The target is a Rap1a immunity protein domain-containing protein from Enterobacterales, or possibly one domain of it.

Target sequence: MNAKYISCALFFSFLLPAEAKFYDGQQLYQYAQEYKKAEQGGRSKPGNQLQTGVFIGYVASVIDAYGDEGAQVFCQPNGRLQTYADVVYKYLNDNPNQRVNSAESLVIAAMQESFRCKEPPKWMSNK

Starting minibinder, the current lead: SELRELLEKALKALEKIDAKGEEGVEEEDLEEAKEAMEKAIKKAEELIREGSPNILLLRMLKGVLQFGVKQVEHGVFFHYIVMDYVEKVLSQ

The two are predicted to dock like this:
Amino acid sequence: MNAKYISCALFFSFLLPAEAKFYDGQQLYQYAQEYKKAEQGGRSKPGNQLQTGVFIGYVASVIDAYGDEGAQVFCQPNGRLQTYADVVYKYLNDNPNQRVNSAESLVIAAMQESFRCKEPPKWMSNK
Amino acid sequence: SELRELLEKALKALEKIDAKGEEGVEEEDLEEAKEAMEKAIKKAEELIREGSPNILLLRMLKGVLQFGVKQVEHGVFFHYIVMDYVEKVLSQ
């Protein structure tokens, strides 16, 4: 038993995904299901609150990087983050064969399906 | 760190809302929580612009806090999710 690694063992299940690995679609869908439970049941049937927060935060992070104010791989209108979380949930729920793909690509795909940009991204502008 | 202090303030403000409940919470309580979360959002944005090595974590935290601001603005619907998330971040 290695005392040096007690902190790793104690906190491993609580680590956010940023440090070592991207989520895959299977894990993202599990978190999305917890989000949906919380949305439907409120506090009386909250689901896993941390996993709900992770799902919300992850969707927000991808939108921040790739959306309307980021790289504009998709262009969401001004709206509530819950709307976009619901779009991502529906995409994951409807496309089980896609869950082998990375979580990032699945959020992008979901958002692209609903919120295509009408113009090329600013960073791709010819002139 | 400054971000940690801002998160602690946001957590305390959200805990006050949670303890008072829907019937006891006042406009001042909601505004305090909103302001605390907004300050933490700005600091997270600053760290992201500076190229912090924790980019994904900061973007996720920013998103959860933005979600929290909207809950406070439209009623305290999911504030407890934000509380748990912030508490988890602070425990690291």
């Amino acid at each position: 038993m290695n005392a040096k690694y007690i902190s790793c063992a104690l906190f491993f299940s609580f680590l956010l995904p940023a440090e070592a690995k991207f989520y895959d679609g299977q894990q993202l869908y599990q978190y999305a299901q917890e989000y949906k439970k919380a949305e439907q049941g409120g506090r009386s049937k909250p689901g896993n609150q941390l996993q709900t927060g992770v799902f919300i935060g992850y969707v927000a992070s991808v939108i921040d990087a790739y959306g309307d104010e980021g790289a504009q791989v998709f262009c969401q209108p001004n709206g509530r983050l819950q709307t976009y979380a619901d779009v991502v949930y529906k995409y994951l729920n409807d496309n089980p064969n896609q869950r082998v793909n990375s979580a990032e690509s699945l959020v992008i795909a979901a958002m692209q399906e609903s919120f295509r940009c009408k113009e090329p991204p600013k960073w791709m502008s010819n002139k | 760190s400054e971000l940690r202090e801002l998160l602690e303030k946001a957590l305390k403000a959200l805990e006050k809302i949670d303890a008072k409940g829907e019937e006891g919470v006042e406009e001042e309580d909601l505004e305090e929580a909103k302001e605390a979360m907004e300050k933490a959002i700005k600091k997270a944005e600053e760290l992201i612009r500076e190229g912090s090595p924790n980019i994904l974590l900061l973007r996720m935290l920013k998103g959860v806090l933005q979600f929290g601001v909207k809950q406070v603005e439209h009623g305290v619907f999911f504030h407890y999710i934000v509380m748990d998330y912030v508490e988890k971040v602070l425990s690291q």

The structures here are modelled rather than measured, so read every effect on binding as a prediction.

## Mutant 1: H74→W + K88→M

After H74→W + K88→M, the binder is predicted to bind far more loosely than the current lead. On helix 3, tryptophan still rests against target R80 but loses histidine's hydrogen bond to it. On helix 4, methionine keeps lysine's contact with target L50 but not F14. Either loss could matter.

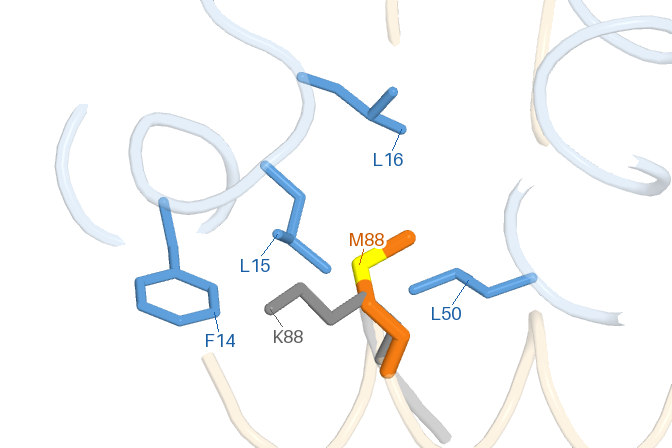
K88→M, with the old side chain gray, the new one orange, and target F14, L15, L16 and L50 blue. The close-ups each come from a single predicted structure, whose polar contacts are dashed; the text follows the consensus of the predictions, so the two can differ.

## Mutant 2: D18→N + S91→D

The thing to know about D18→N + S91→D is that it greatly weakens the predicted interaction. D18, on helix 1, forms a salt bridge with target R43 that neutral asparagine cannot make. S91, on helix 4, grazes target F11, an unpromising neighbour for a charge. The mutant has no reliable placement, and the two effects cannot be separated.

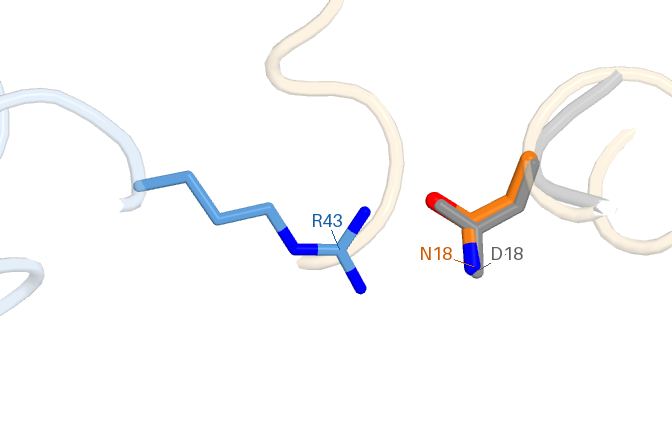
D18→N beside target R43, overlaid on the lead's pose.

## Mutant 3: Y80→T

Let's talk about Y80→T. It badly hurts predicted binding. This helix 4 tyrosine lies against target R43 and Q49 and hydrogen-bonds to the R43 backbone. Threonine is probably too short to do the same, and the model cannot place the mutant with confidence.

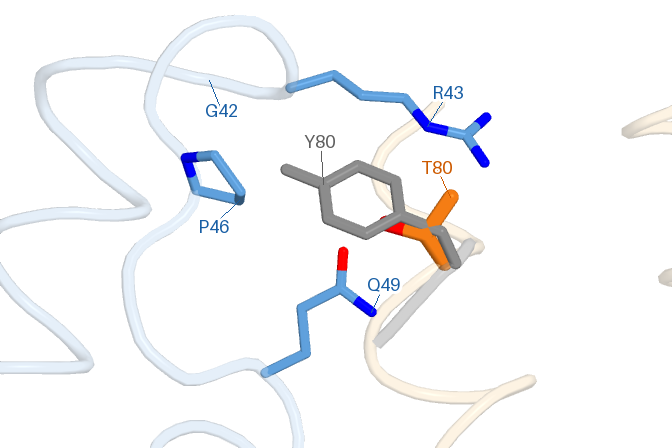
Y80→T near target G42, R43, P46 and Q49, overlaid on the lead's pose.

## Mutant 4: L57→K + R59→Q

Introduce L57→K + R59→Q and you get a steep decline in predicted binding. On helix 3, L57 meets target L16, while R59 lies across target S61 and A65 and pairs with D64. Adding charge at a greasy contact and removing it from a salt bridge could each explain why no dependable complex emerges.

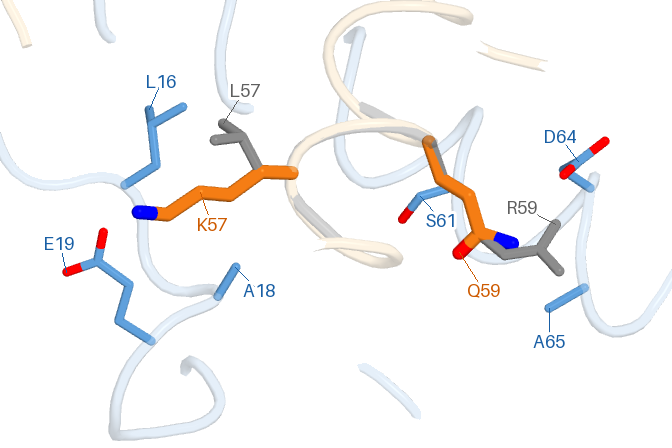
L57→K + R59→Q near target L16, S61, D64 and A65, overlaid on the lead's pose.

## Mutant 5: R59→Q + F67→Q

For R59→Q + F67→Q, computed binding shows a large loss relative to the current lead. The charge facing target D64 goes again, along with the helix 3 ring that covers target I56 and Q82. Glutamine seems a poor substitute for either, though its own contacts are uncertain.

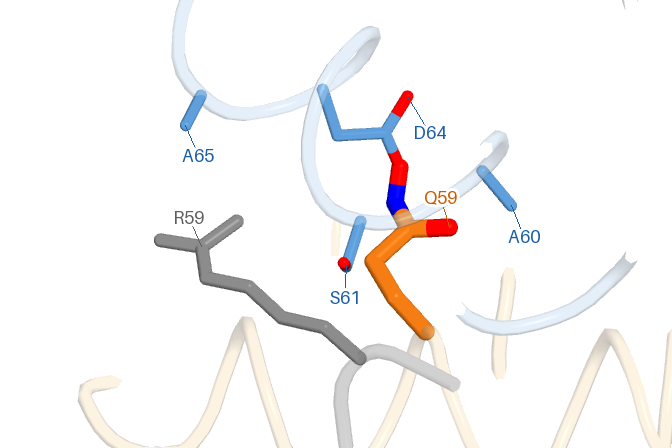
R59→Q with target A60, S61, D64 and A65.

## Mutant 6: K70→Q + Y85→K

If K70→Q + Y85→K is engineered into this binder, the target is expected to find it a much looser partner. K70, on helix 3, has no stable contact, whereas Y85, on helix 4, covers target G53 and V54. Lysine may suit that nonpolar patch poorly, but there is no trustworthy bound structure to check.

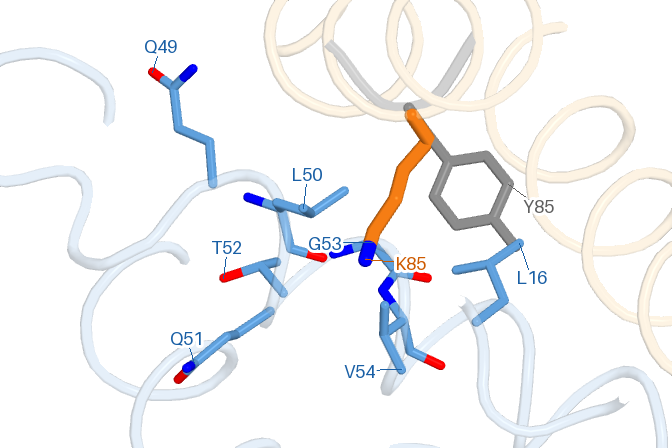
Y85→K near target L50, G53 and V54, overlaid on the lead's pose.

## Mutant 7: Y85→M

After Y85→M, the binder is predicted to hold on far more weakly, with no clear docking position. Hydrophobicity alone appears insufficient here. Target G53 has no side chain, leaving a shallow surface that a broad ring may cover better than flexible methionine.

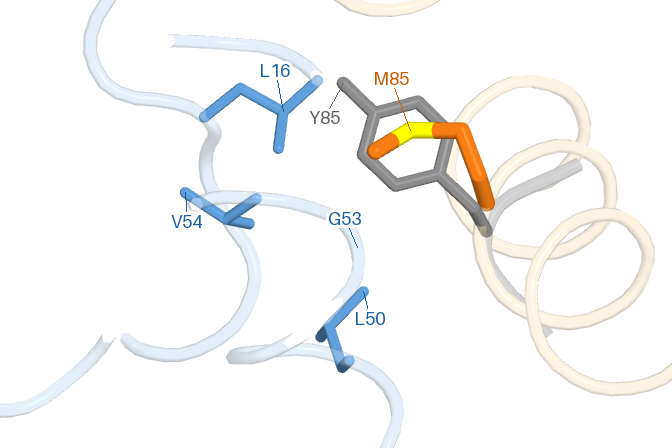
Y85→M near target L16, L50, G53 and V54, overlaid on the lead's pose.

## Mutant 8: F77→Y

The thing to know about F77→Y is that it sharply weakens the modelled interaction. Neither ring at this loop position contacts the target consistently. Yet the binder shifts, and its L57 leaves target L16. The contacts do not explain why an added hydroxyl has this effect.

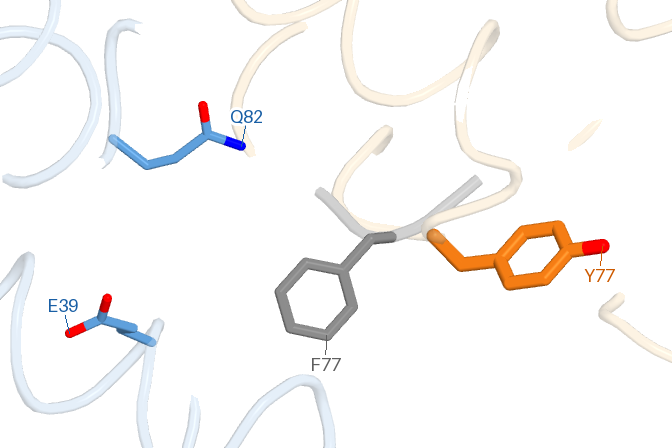
F77→Y with target E39 and Q82.

## Mutant 9: Q92→I

Let's talk about Q92→I. It hurts predicted binding severely. The binder's terminal glutamine only brushes target F14, L15 and L16. Isoleucine looks a natural match for such greasy neighbours, but the mutant cannot be placed reliably, and those faint contacts do not tell us why.

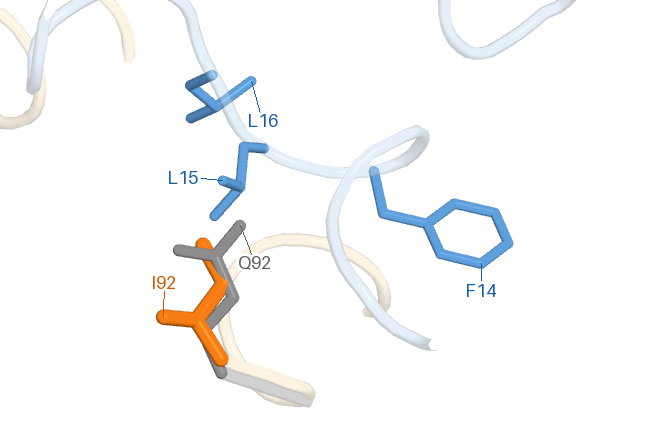
Q92→I near target F14, L15 and L16, overlaid on the lead's pose.

## Mutant 10: F78→N

Introduce F78→N and you get an improvement in predicted binding. The loop phenylalanine leans on target A38 and E39, while asparagine has no persistent partner. Elsewhere, binder V64 gains contact with target G53, and target R43 loses both its salt bridge to binder D18 and its packing with binder Y80.

A smaller, polar loop residue may let helix 3 seat more favorably, which would make the lost contacts a worthwhile trade. This mutant becomes the current lead, and F78→N is carried forward.

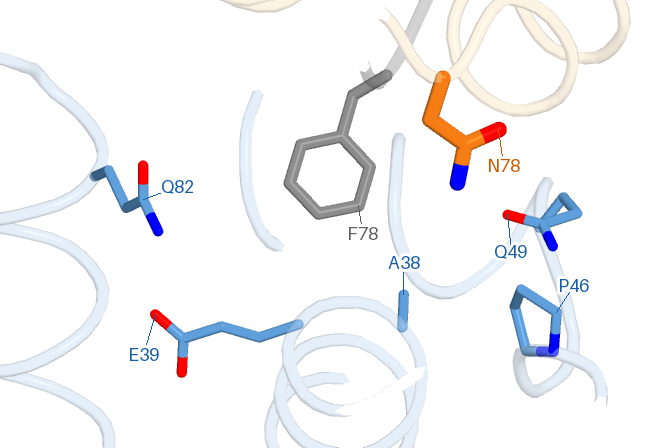
F78→N with target A38, E39, P46, Q49 and Q82.

## Mutant 11: R59→Q

For R59→Q alone, computed binding falls far below that of the current lead. Arginine lies along target S61, D64 and A65 and forms a salt bridge with D64. With the shorter, uncharged glutamine, no convincing complex appears. The edit is now isolated, suggesting that it could have sufficed for the losses in mutants 4 and 5.

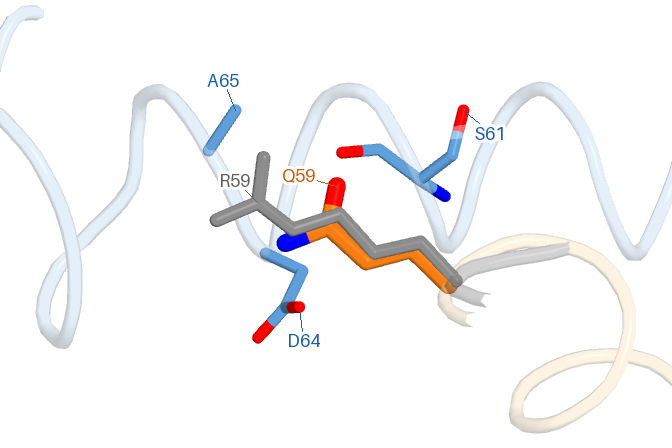
R59→Q near target S61, D64 and A65, overlaid on the lead's pose.

## Mutant 12: M60→Y + H74→Q

If M60→Y + H74→Q is built in, the target is predicted to find the binder a far looser partner. M60, on helix 3, nestles against target V54, G57 and Y58, and binder H74 touches target R80. A rigid tyrosine may not fit where methionine can bend, but the placement is uncertain and H74→Q may contribute.

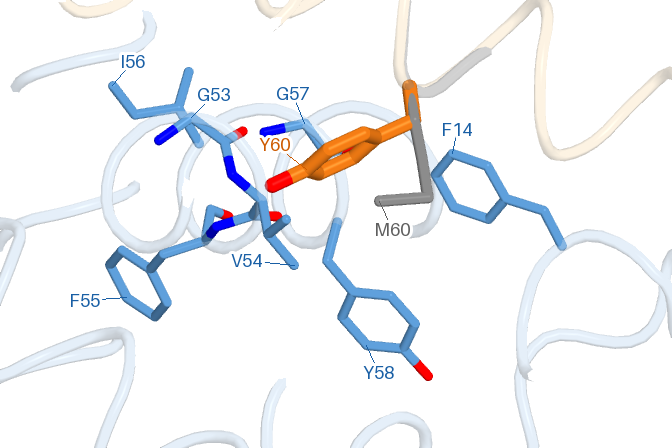
M60→Y near target V54, G57 and Y58, overlaid on the lead's pose.

## Mutant 13: M60→A + I81→V

After M60→A + I81→V, the binder is expected to bind much more loosely. Both edits trim nonpolar side chains, one facing target V54, G57 and Y58, the other reaching from helix 4 to target T52. They plausibly leave gaps, although the model offers no firm arrangement to inspect.

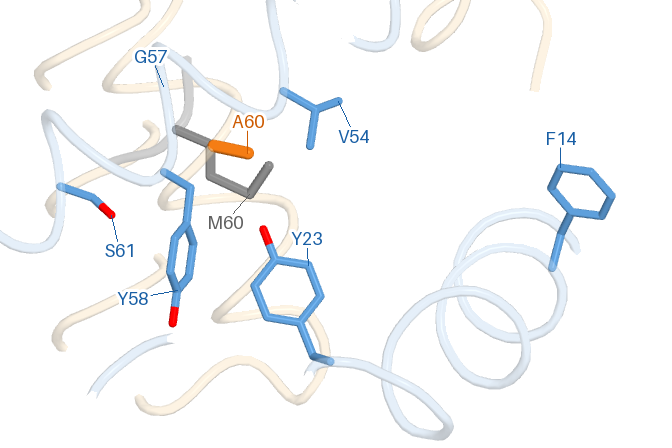
M60→A with target V54, G57, Y58 and S61.

## Mutant 14: Y80→H + I81→E

The thing to know about Y80→H + I81→E is that it greatly weakens the computed interaction. In the lead, Y80 meets target Q49 and I81 meets target T52, while the mutant's contacts are unresolved. Histidine has less reach than tyrosine, and glutamate may pay a price for shedding water at a packed site.

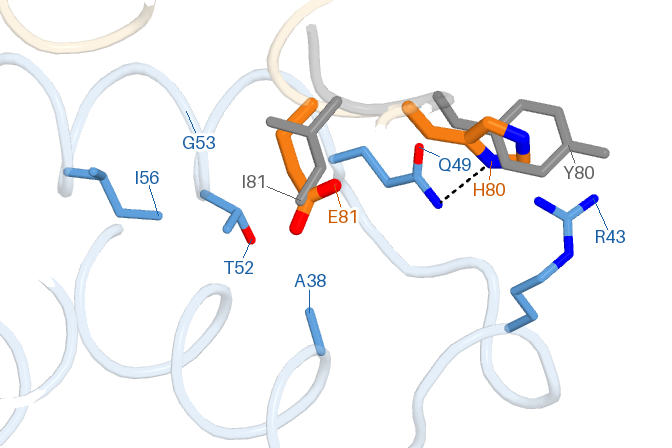
Y80→H + I81→E with target R43, Q49, T52 and I56.

## Mutant 15: H74→D + D84→Y

Let's talk about H74→D + D84→Y. It hurts predicted binding badly. Binder position 74 gives up target R80 and only skims Q82. On helix 4, D84 sits against target Q49, whereas tyrosine merely grazes Q49 and L50. The binder shifts and its M60 loses target V54, perhaps because the bulky ring is hard to accommodate.

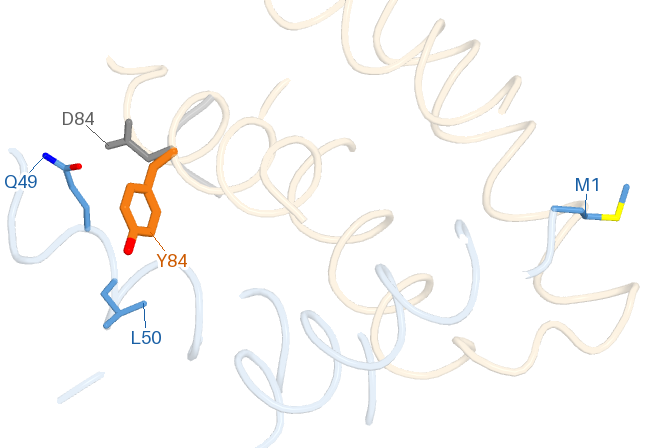
D84→Y with target M1, Q49 and L50.

## Mutant 16: H74→D + K88→H

Introduce H74→D + K88→H and you get an improvement in predicted binding. D74 turns simple packing against target R80 into a salt bridge, and H88 retains lysine's contact with target L50. Binder K70 now also meets target R80, binder N78 hydrogen-bonds to the backbone of target G42, and binder Y80 reaches target S44.

Charge pairing is an attractive explanation, but neither edit is tested alone, and the same aspartate makes no bridge in mutant 15. Its value may depend on how the binder sits. Both edits join F78→N in the current lead.

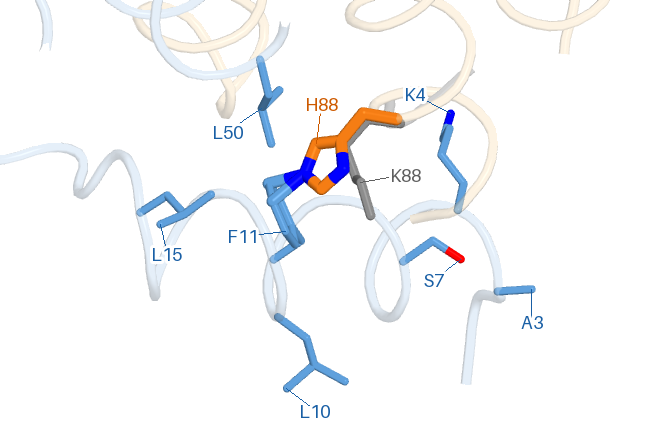
K88→H with target L10, F11, L15 and L50.

## Mutant 17: M60→F + Y85→I

For M60→F + Y85→I, modelled binding shows a large loss against the current lead. Phenylalanine keeps target V54 and G57 but loses Y58. Isoleucine keeps target G53 and V54 and adds L50. Meanwhile, binder R59 loses a hydrogen bond to the backbone of target D64, and binder V64 leaves target G53. Both replacements are hydrophobic, so shape is the likelier problem.

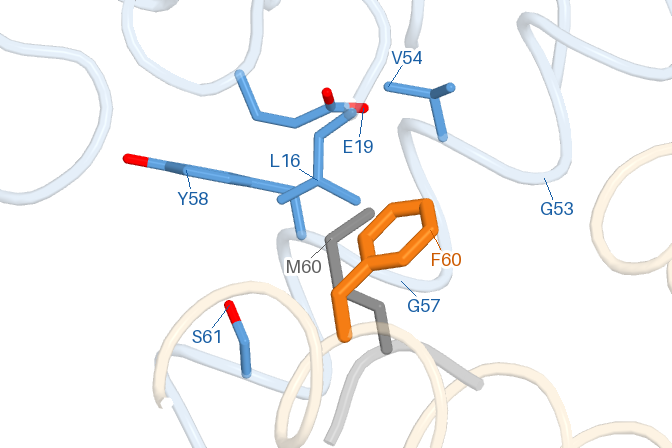
M60→F with target G53, V54, G57 and Y58.

## Mutant 18: G63→D

If G63→D is engineered in, the target is expected to find the binder a much looser partner. This helix 3 glycine lightly touches target I56, A60 and L81. Aspartate probably forces bulk and charge into a narrow, nonpolar space, and the mutant finds no well-defined binding position.

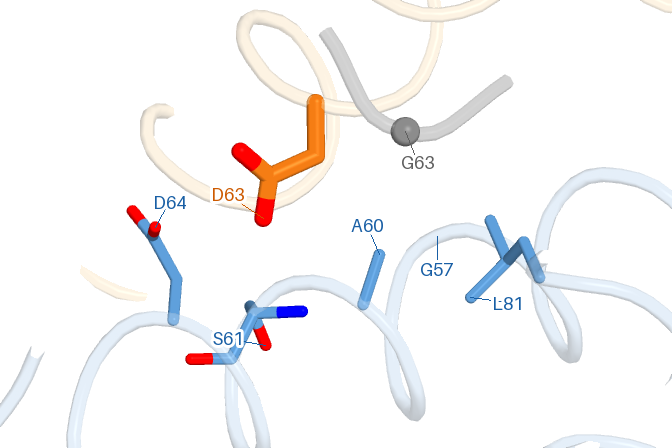
G63→D with target G57, A60, S61, D64 and L81.

## Mutant 19: R59→I + I81→Q

After R59→I + I81→Q, the binder is predicted to bind far more loosely. Isoleucine cannot supply arginine's salt bridge or its hydrogen bond to the backbone of target D64. Glutamine brings a polar group to where I81 rests on target P46 and T52. Both could contribute, and the resulting complex is too uncertain to interpret.

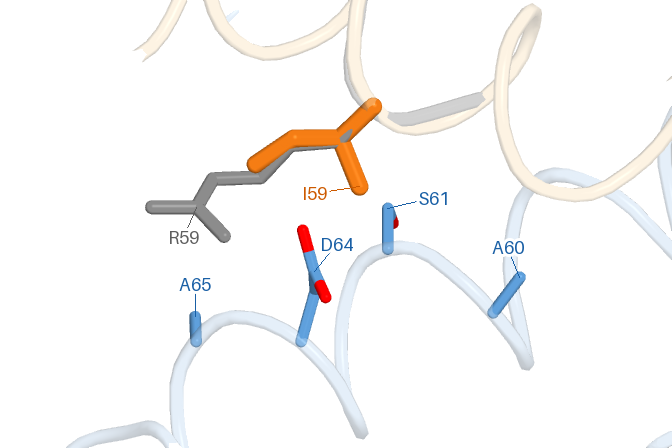
R59→I near target A60, S61, D64 and A65, overlaid on the lead's pose.

## The overall lead

The best design is mutant 16, carrying H74→D + F78→N + K88→H. Its predicted binding is far better than that of the start, and its interface is modelled with confidence.

Final sequence: SELRELLEKALKALEKIDAKGEEGVEEEDLEEAKEAMEKAIKKAEELIREGSPNILLLRMLKGVLQFGVKQVEDGVFNHYIVMDYVEHVLSQ

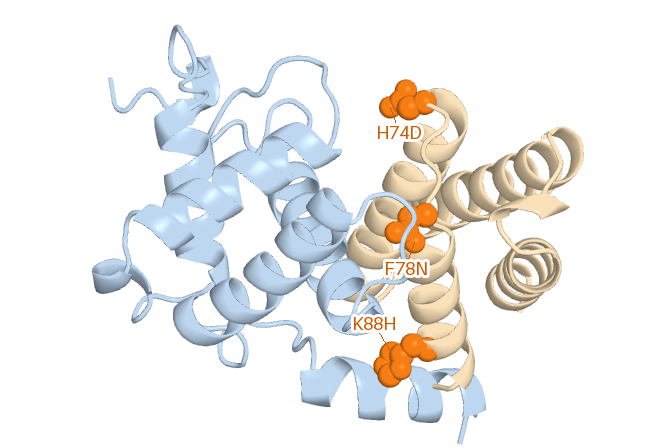
The final complex, with the target pale blue, the binder pale orange and the side chains that differ from the start as orange spheres.

## What this target wants

On binder helix 3, the predictions favor complementary charges around a snug nonpolar centre. R59 and K62 pair with target D64, with direct support for keeping arginine at 59, and D74 pairs with target R80. Flexible M60 fits target V54, G57 and Y58, while tiny G63 appears to allow a close approach. Binder L57, V64 and F67 add hydrophobic packing.

On helix 4, they favor tyrosines at 80 and 85, the first against the target's S44–P46 loop and the second over target G53 and V54. Nonpolar I81, compact D84 and H88 complete this face, though these positions are changed only in paired edits. In the binder's connecting loop, small, polar N78 is preferred to phenylalanine, and in the final model it hydrogen-bonds to the target backbone at G42 and S44.

The predictions argue against neutralizing binder R59, replacing either tyrosine with the nonaromatic residues tried, or putting aspartate at 63. Every mutant that resizes M60 or makes I81 polar also fares poorly, always alongside another edit. Finally, F77→Y and Q92→I show that a position with little target contact is not necessarily free to change.